Engineer: This site on ribosomal-protein-alanine acetyltransferase from Actinomycetes is built mostly of loops, with aromatic, aliphatic and charged side chains close together. How can a 64-residue minibinder cover the greasy parts while satisfying the polar ones?

The target is: MRSANAVTGQDVRQVVTLAVGTLRQVSPDAWHAPAAELDWTRWETAEHVANVLFTYAVRFGLAQPPVSGLMPFRPRADRDDGPQTIISTDPESGPEGLLTILEACGGLLASVQHTADPATVAYHVYGPSNPEGFAAMGIVETLVHTHDVLQGLDVRWSPPRGACERVLRRIFPHVTVDGDAWEVLLWATGRAELPGRPRLTEWRWYGEG

The starting binder is: MSFSERIASMTPEEKREELRRLRFQLRQLEFEASFISKTGQGKSEIEEMIEEVREEIRELKKAL

Here is the predicted structure of the unmutated complex.
């Protein structure tokens, strides 16, 4: 059986399903306003998460993923300050279409985590990582960008603390978890301060594996 | 050993192949940077990587 300490495909599915359910509470009128302090709208931020989950999953569709560079997708941006995407949701489908795509991309990454050889590595800009590492990075993106989307809205976001602890252990080995793991993750990703720990203006994860 | 020294030892065919590799590497870094918001992860580190590759491309184009 897998270690109780490891990040799993079940963690990916649980986190994405919870995020989708929470985001469904966002009023349709709110989706095209800015997310938190980002240069992105709420729609763009959630779509970015879907693209992250998708790009993390598809590299493991190869028996031997390249470790020297990304797959040769052709990214595009709808506007200069927006995120680049390789998949996008038909805007006529509304927020439910966006959330359907987000959930599907989460399911794809979860399936990859379950089926890929755990020793296989694939390219990441900060060094090659294995399926567990990409699952952890995908979970962090899902958790923190759901937080970003919900800033300024009366919608509660309560991430599973076990998943927060596991991703912190796997890709934030430089961070001491000495309190609520979700609050620590928000600090580690530049979104909050903690007592004695000012808000970070620069951060990164360490996913090599 | 500097990039300029490496270029000096290359044939024209080797220089063209290296330029193609650097251009591909640059597009990959630019795509990775597009996943980073203004408050995002490792922005200065990726920007330094991008500028280094751009400098190498400029030097190699001058040598061709």
């Amino acid at each position: 059986m897998r270690s109780a300490n490891a990040v799993t495909g079940q963690d990916v599915r649980q986190v994405v399903t919870l995020a989708v359910g929470t985001l469904r509470q966002v009023s349709p009128d709110a989706w095209h306003a800015p997310a938190a302090e980002l240069d992105w709208t709420r729609w763009e931020t959630a779509e970015h998460v879907a693209n992250v989950l998708f790009t993390y999953a598809v590299r493991f569709g190869l028996a031997q993923p390249p470790v020297s560079g990304l797959m040769p997708f052709r990214p595009r941006a709808d506007r200069d300050d927006g995120p680049q995407t390789i998949i996008s949701t038909d805007p006529e489908s509304g927020p439910e279409g966006l959330l359907t795509i987000l959930e599907a991309c989460g399911g794809l990454l979860a399936s990859v985590q379950h089926t890929a050889d755990p020793a296989t590595v694939a390219y990441h800009v900060y060094g090659p990582s294995n399926p567990e590492g990409f699952a952890a990075m995908g979970i962090v993106e899902t958790l923190v960008h759901t937080h970003d989307v919900l800033q300024g809205l009366d919608v509660r976001w309560s991430p599973p603390r076990g998943a927060c602890e596991r991703v912190l252990r796997r890709i934030f080995p430089h961070v001491t978890v000495d309190g609520d793991a979700w609050e620590v993750l928000l600090w580690a990703t530049g979104r909050a301060e903690l007592p004695g720990r000012p808000r970070l203006t620069e951060w990164r994860w360490y996913g090599e594996g | 050993m500097s990039f300029s020294e490496r270029i000096a030892s290359m044939t024209p065919e080797e220089k063209r192949e290296e330029l193609r590799r650097l251009r591909f590497q640059l597009r990959q870094l630019e795509f990775e940077a597009s996943f980073i918001s203004k408050t995002g992860q490792g922005k200065s580190e990726i920007e330094e990587m991008i500028e280094e590759v751009r400098e190498e491309i400029r030097e190699l184009k001058k040598a061709l």

Analyst: It meets the target through its second helix, the following loop and the start of its third helix. Every structure and outcome here comes from computation, with no affinity measured.

Engineer: In the first round, would E32D change binding? The binder's Glu32 rests against the target's Leu70 and Val125.

Analyst: No, predicted binding is essentially the same, so the start remains the running best. Asp32 keeps Val125, leaves Leu70 and hydrogen-bonds to the target's Tyr123, perhaps an even trade.

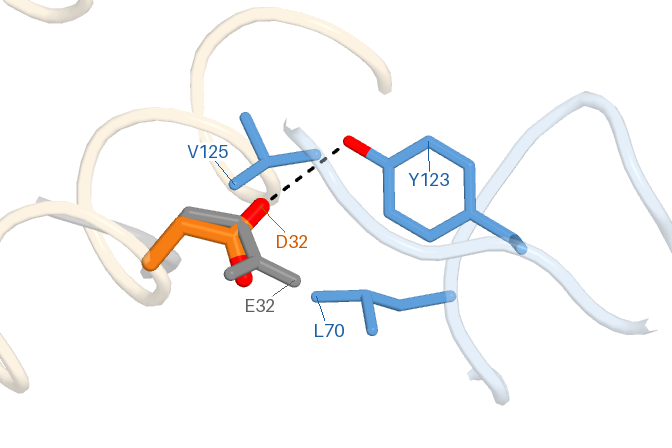
E32D is shown with the old side chain gray, the new one orange, and target residues Leu70, Tyr123 and Val125 blue. Throughout, dashed lines are the polar contacts of just the one model drawn; the text follows the consensus of the predictions, so the two can differ.

Engineer: How do K38N and M49W together affect recognition? The binder's Lys38 forms a salt bridge with target Asp39, and its Met49 grazes target Val125.

Analyst: Modelled recognition looks about the same, and neither is kept. Asn38 hydrogen-bonds to Asp39 and touches target Leu38, while Trp49 covers target Val125 and Tyr126. The added packing may offset the lost charge pair.

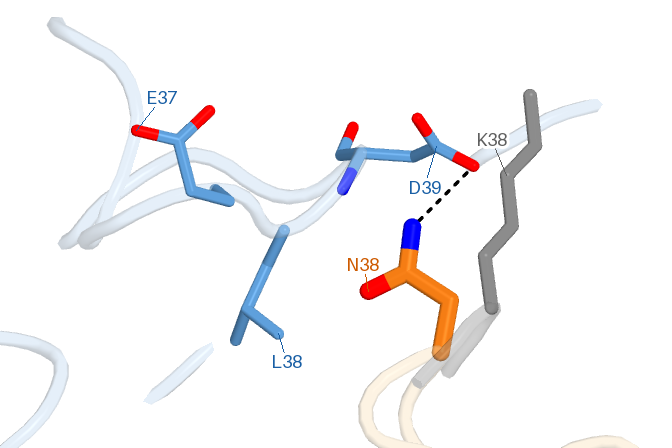
K38N is shown beside target Glu37, Leu38 and Asp39.

Engineer: Predict what L29E does to complex formation. Leu29, on the binder's second helix, only brushes target Val125.

Analyst: Complex formation is predicted to be unaffected, so Leu29 stays. Glu29 scarcely reaches target Tyr123, suggesting a peripheral position. A new salt bridge between binder Glu32 and target Arg59 brings no evident benefit.

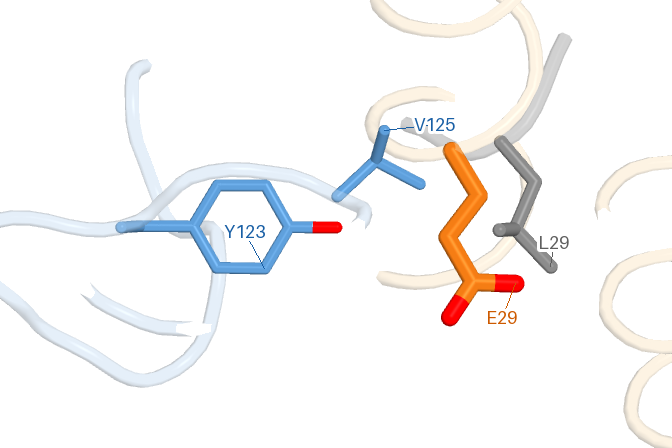
L29E is shown near target Tyr123 and Val125.

Engineer: Rate S37L as a replacement. Ser37, further along that helix, makes slight contact with target Leu38.

Analyst: Most likely neutral, by prediction, and it is dropped. Leu37 finds no lasting partner, so its extra hydrophobic surface probably goes unused.

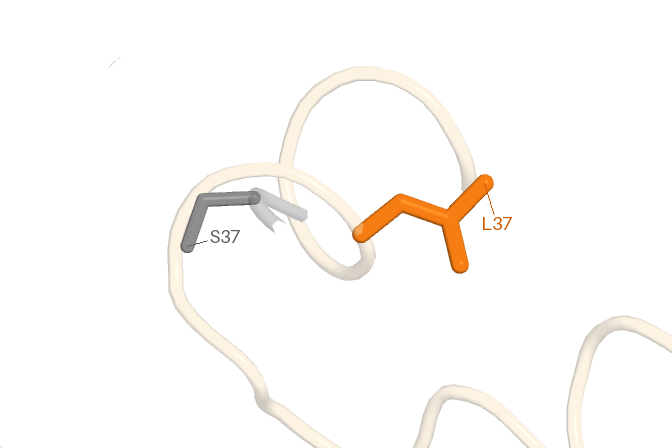
S37L is shown with the old binder laid onto the new pose and no target residue close enough to draw.

Engineer: Is the F24Y variant a poorer binder? Phe24, also on the second helix, just skims target Leu70.

Analyst: No, it is computed to be equivalent, and Phe24 stays. Tyr24 only grazes target Leu70 and Pro72, apparently giving the added hydroxyl little to do.

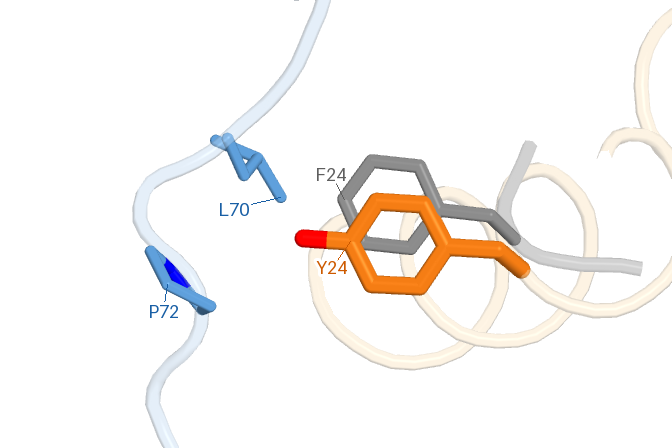
F24Y is shown near target Leu70 and Pro72.

Engineer: Would F31L with Q41F bind any differently? The binder's Phe31 lies against target Pro75 and Gln84. Its loop residue Gln41 contacts target Tyr126, Trp203, Arg204 and Trp205, with a backbone hydrogen bond to Tyr126.

Analyst: Yes, more weakly in the prediction, so both are discarded. The binder's placement is too uncertain to describe new contacts. Losing the ring at 31 or crowding the loop at 41 could be responsible.

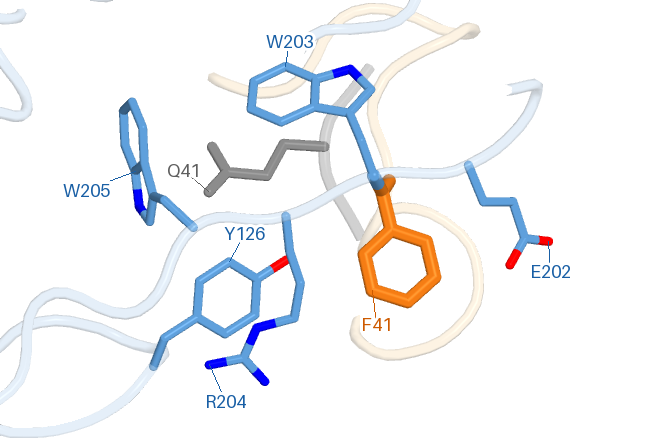
Q41F is shown with target Tyr126, Glu202, Trp203, Arg204 and Trp205.

Engineer: Help me understand how E32L with E59M affects recognition. Binder Glu32 touches target Leu70 and Val125, while Glu59, on the third helix, has no steady partner.

Analyst: Predicted recognition is essentially unchanged, and the start is still the running best. Leu32 retains Val125, and Met59 makes no stable contact. The charge at 32 seems dispensable in this setting.

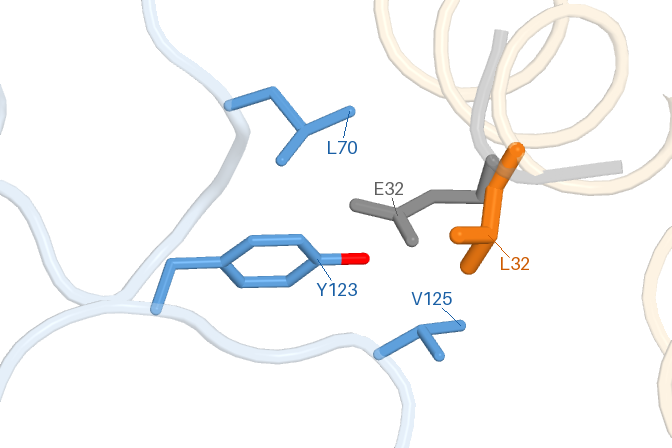
E32L is shown with target Leu70, Tyr123 and Val125.

Engineer: What is the forecast for complex formation with F35W? Phe35, on the binder's second helix, sits against His48 and Val52 in a target helix.

Analyst: It is predicted to be strongly favoured, and this becomes the running best. Trp35 keeps both contacts, extends to target Asn51 and Thr55, and hydrogen-bonds to the backbone of target Gln84. The larger indole probably fills the space better, and it brings an NH donor that phenylalanine lacks.

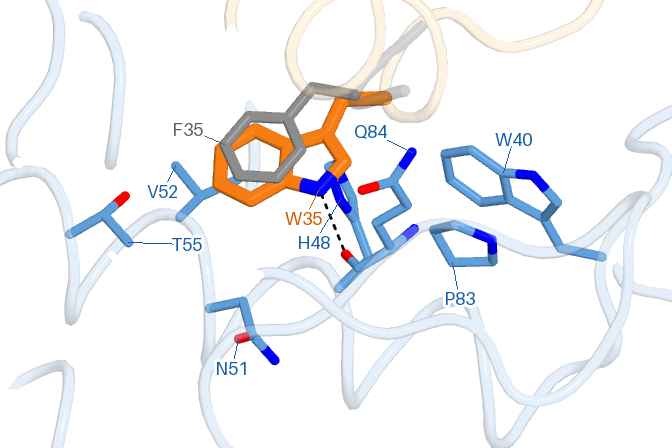
F35W is shown among target residues including His48, Asn51, Val52, Thr55 and Gln84.

Engineer: How would you rate Q28I with E45I? Binder Gln28 touches target Gly69 and Leu70, hydrogen-bonding to the latter's backbone. Binder Glu45 lies on target Tyr126 and forms a salt bridge with Arg204.

Analyst: Most likely harmful to predicted binding, so neither is kept. Ile28 still touches Leu70, and Ile45 touches Tyr126 and Arg204, but hydrocarbon side chains cannot supply the hydrogen bond or the salt bridge. Either loss might explain the decline.

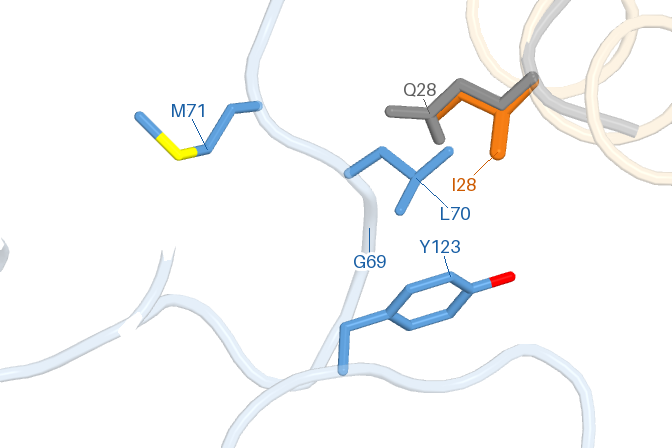
Q28I is shown with target Gly69, Leu70, Met71 and Tyr123.

Engineer: Is W35Q poorer than the running best? The binder's Trp35 spans target His48, Asn51, Val52 and Thr55 and bonds to the Gln84 backbone.

Analyst: Yes, it is expected to bind less well, and Trp35 stays. Gln35 hydrogen-bonds to His48 and the Gln84 backbone, but packs only against His48. This suggests that hydrogen bonds cannot substitute for the ring's broad surface.

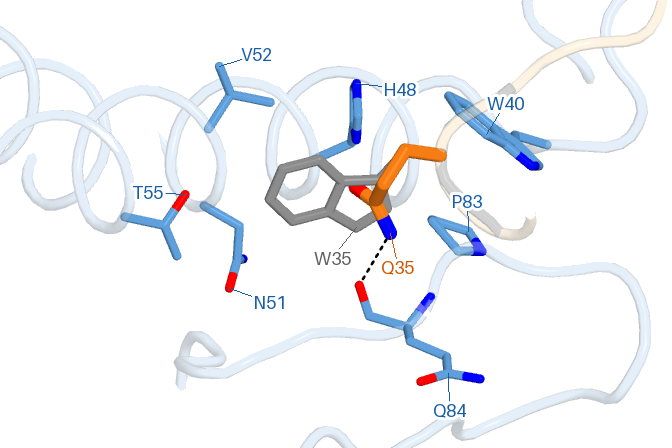
W35Q is shown among target residues including His48, Asn51, Val52, Thr55 and Gln84.

Engineer: Would F31N combined with W35Q alter binding? Trp35 has those same contacts, and binder Phe31 now nestles among target Leu70, Pro75, Gln84 and Ile86.

Analyst: Yes, predicted binding is far weaker, and the pair is dropped. Asn31 hardly reaches Gln84, Gln35 contacts target Trp40 and His48, and binder Ser34 loses its hold on Gln84. The fall exceeds that of W35Q alone, implying that Phe31's hydrophobic packing matters too.

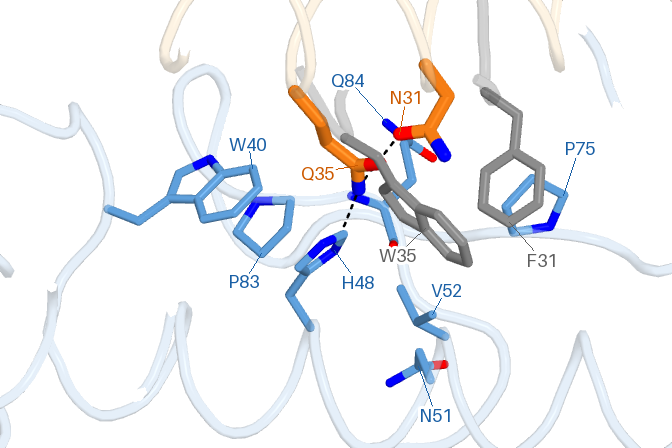
W35Q and F31N are shown with target residues including Trp40, His48, Pro75 and Gln84.

Engineer: What does R27K do to recognition? Arg27, on the binder's second helix, has no persistent target contact.

Analyst: Computed recognition looks the same, so Arg27 remains. Lys27 has no such contact either, and keeping the positive charge presumably disturbs little.

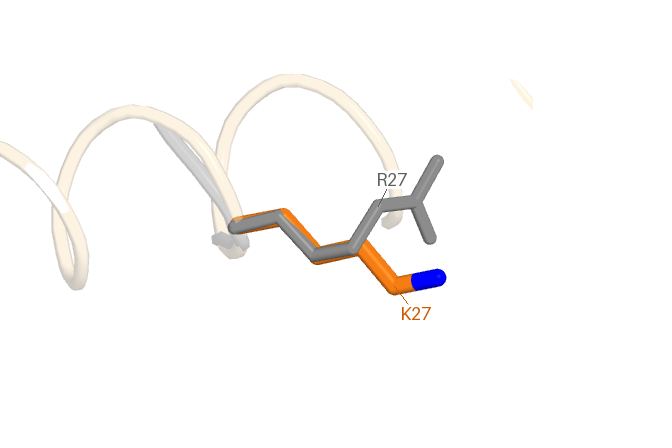
R27K is shown with no target residue near enough to draw.

Engineer: Predict the effect of I36Y on complex formation. Binder Ile36, next to Trp35, lightly touches target Trp40 and Tyr126.

Analyst: Complex formation is predicted to be favoured, and I36Y joins F35W in the running best. Tyr36 lies against target His124, Val125 and Trp205 and hydrogen-bonds to Tyr56 and His124. Its ring probably bridges a gap, carrying the hydroxyl to polar partners. Other contacts shift too, with binder Lys38 moving its salt bridge from target Asp39 to Asp81.

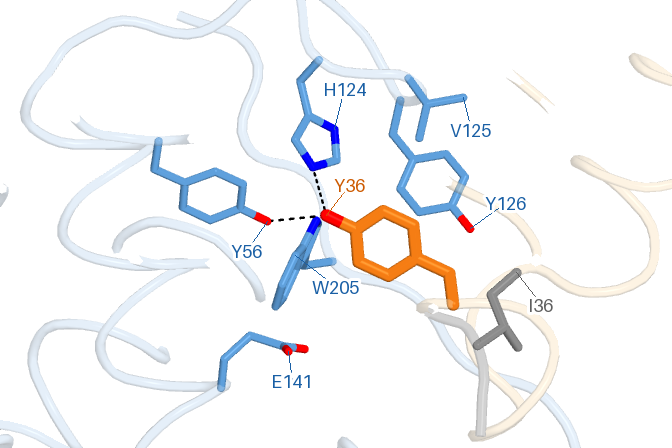
I36Y is shown with target residues including Tyr56, His124, Val125 and Trp205.

Engineer: Rate I46Y for me. Ile46, on the binder's third helix, leans on target Tyr126.

Analyst: Most likely harmful, according to the prediction, so Ile46 stays. Tyr46 contacts target Val125 instead, while binder Glu32 loses Val125 and binder Tyr36 loses target His124. The bulkier ring may displace its neighbours.

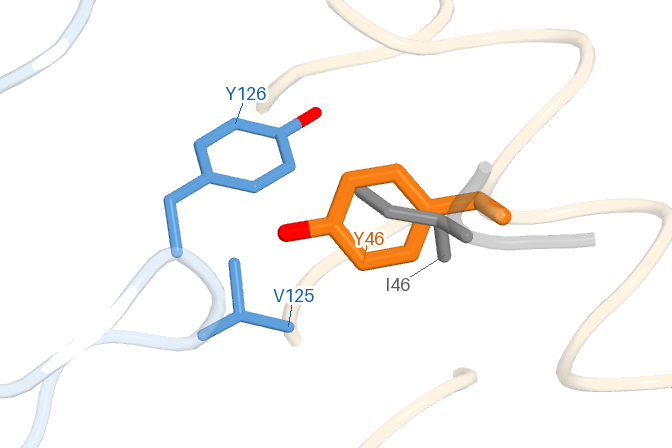
I46Y is shown beside target Val125 and Tyr126.

Engineer: Does Q28D with E32D make a poorer binder? Binder Gln28 touches target Leu70 and bonds to its backbone. Binder Glu32 touches Leu70 and Val125 and now hydrogen-bonds to target Tyr123.

Analyst: No, it is predicted to be better, and both enter the running best. The aspartates keep those hydrogen bonds and most of the packing, although Asp32 leaves Leu70. The contacts do not explain the gain. E32D alone is neutral in the starting design, but the background has changed, so neither replacement can take sole credit.

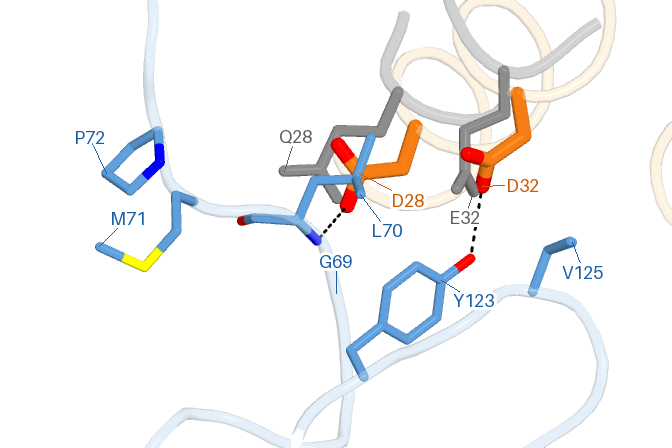
E32D and Q28D are shown with target residues including Leu70, Tyr123 and Val125.

Engineer: Would S44N leave binding any different? Ser44, early in the binder's third helix, hydrogen-bonds to target Glu202 through both backbone and side chain.

Analyst: Yes, modelled binding is weaker, so Ser44 stays. Asn44 still touches Glu202 and bonds through its side chain, but the backbone bond goes, and binder Tyr36 loses its bonds to target Tyr56 and His124. The larger residue may nudge the binder out of position.

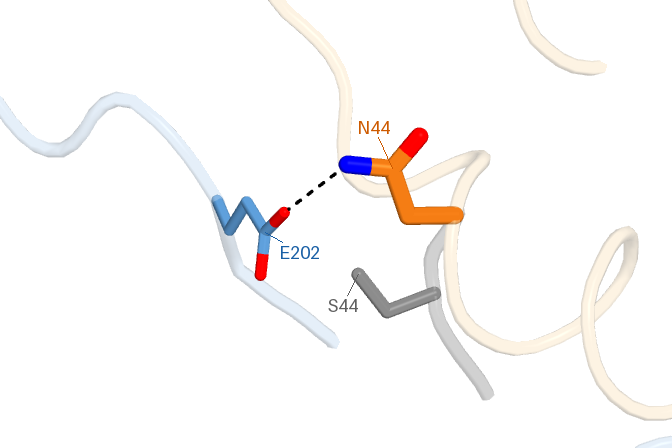
S44N is shown beside target Glu202.

Engineer: Which design is best overall?

Analyst: The one carrying Q28D, E32D, F35W and I36Y. It has a confidently modelled interface and is predicted to bind far better than the start.

Its sequence is: MSFSERIASMTPEEKREELRRLRFQLRDLEFDASWYSKTGQGKSEIEEMIEEVREEIRELKKAL

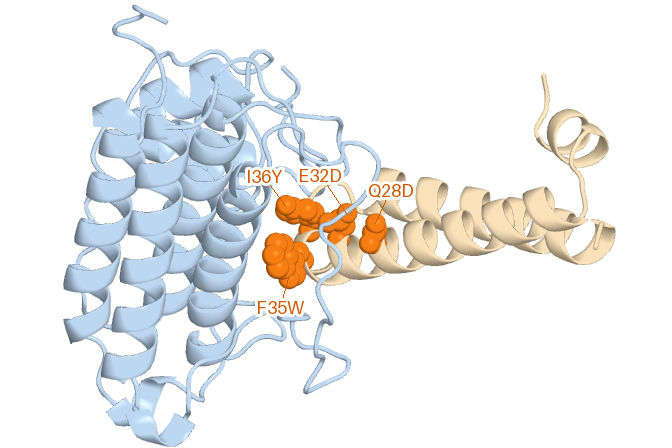
The whole final complex is shown with the target pale blue, the binder pale orange, and side chains that differ from the start as orange spheres.

Engineer: So what does this target want from a binder?

Analyst: The predictions favour an aromatic core on the second helix. That means Phe31 against target Leu70, Pro75 and Ile86, Trp35 across the target helix from His48 to Thr55, and Tyr36 reaching target Tyr56 and His124. Alongside it, they favour aspartates together at binder positions 28 and 32, bonding to the target's Leu70 backbone and Tyr123.

Beyond that helix, the favoured design keeps Gln41 against target Tyr126 and Trp203 to Trp205, a small Ser44 at target Glu202, an acidic Glu45 at target Arg204, and Ile46 on Tyr126. The evidence for 41 and 45 comes only from paired replacements.

The predictions argue against smaller polar residues at 31 and 35, and against the extra bulk tried at 44 and 46. Replacements at the binder's fringe positions 24, 27, 29 and 37 change little. Added size seems to pay where a ring can both pack and reach a hydrogen-bond partner.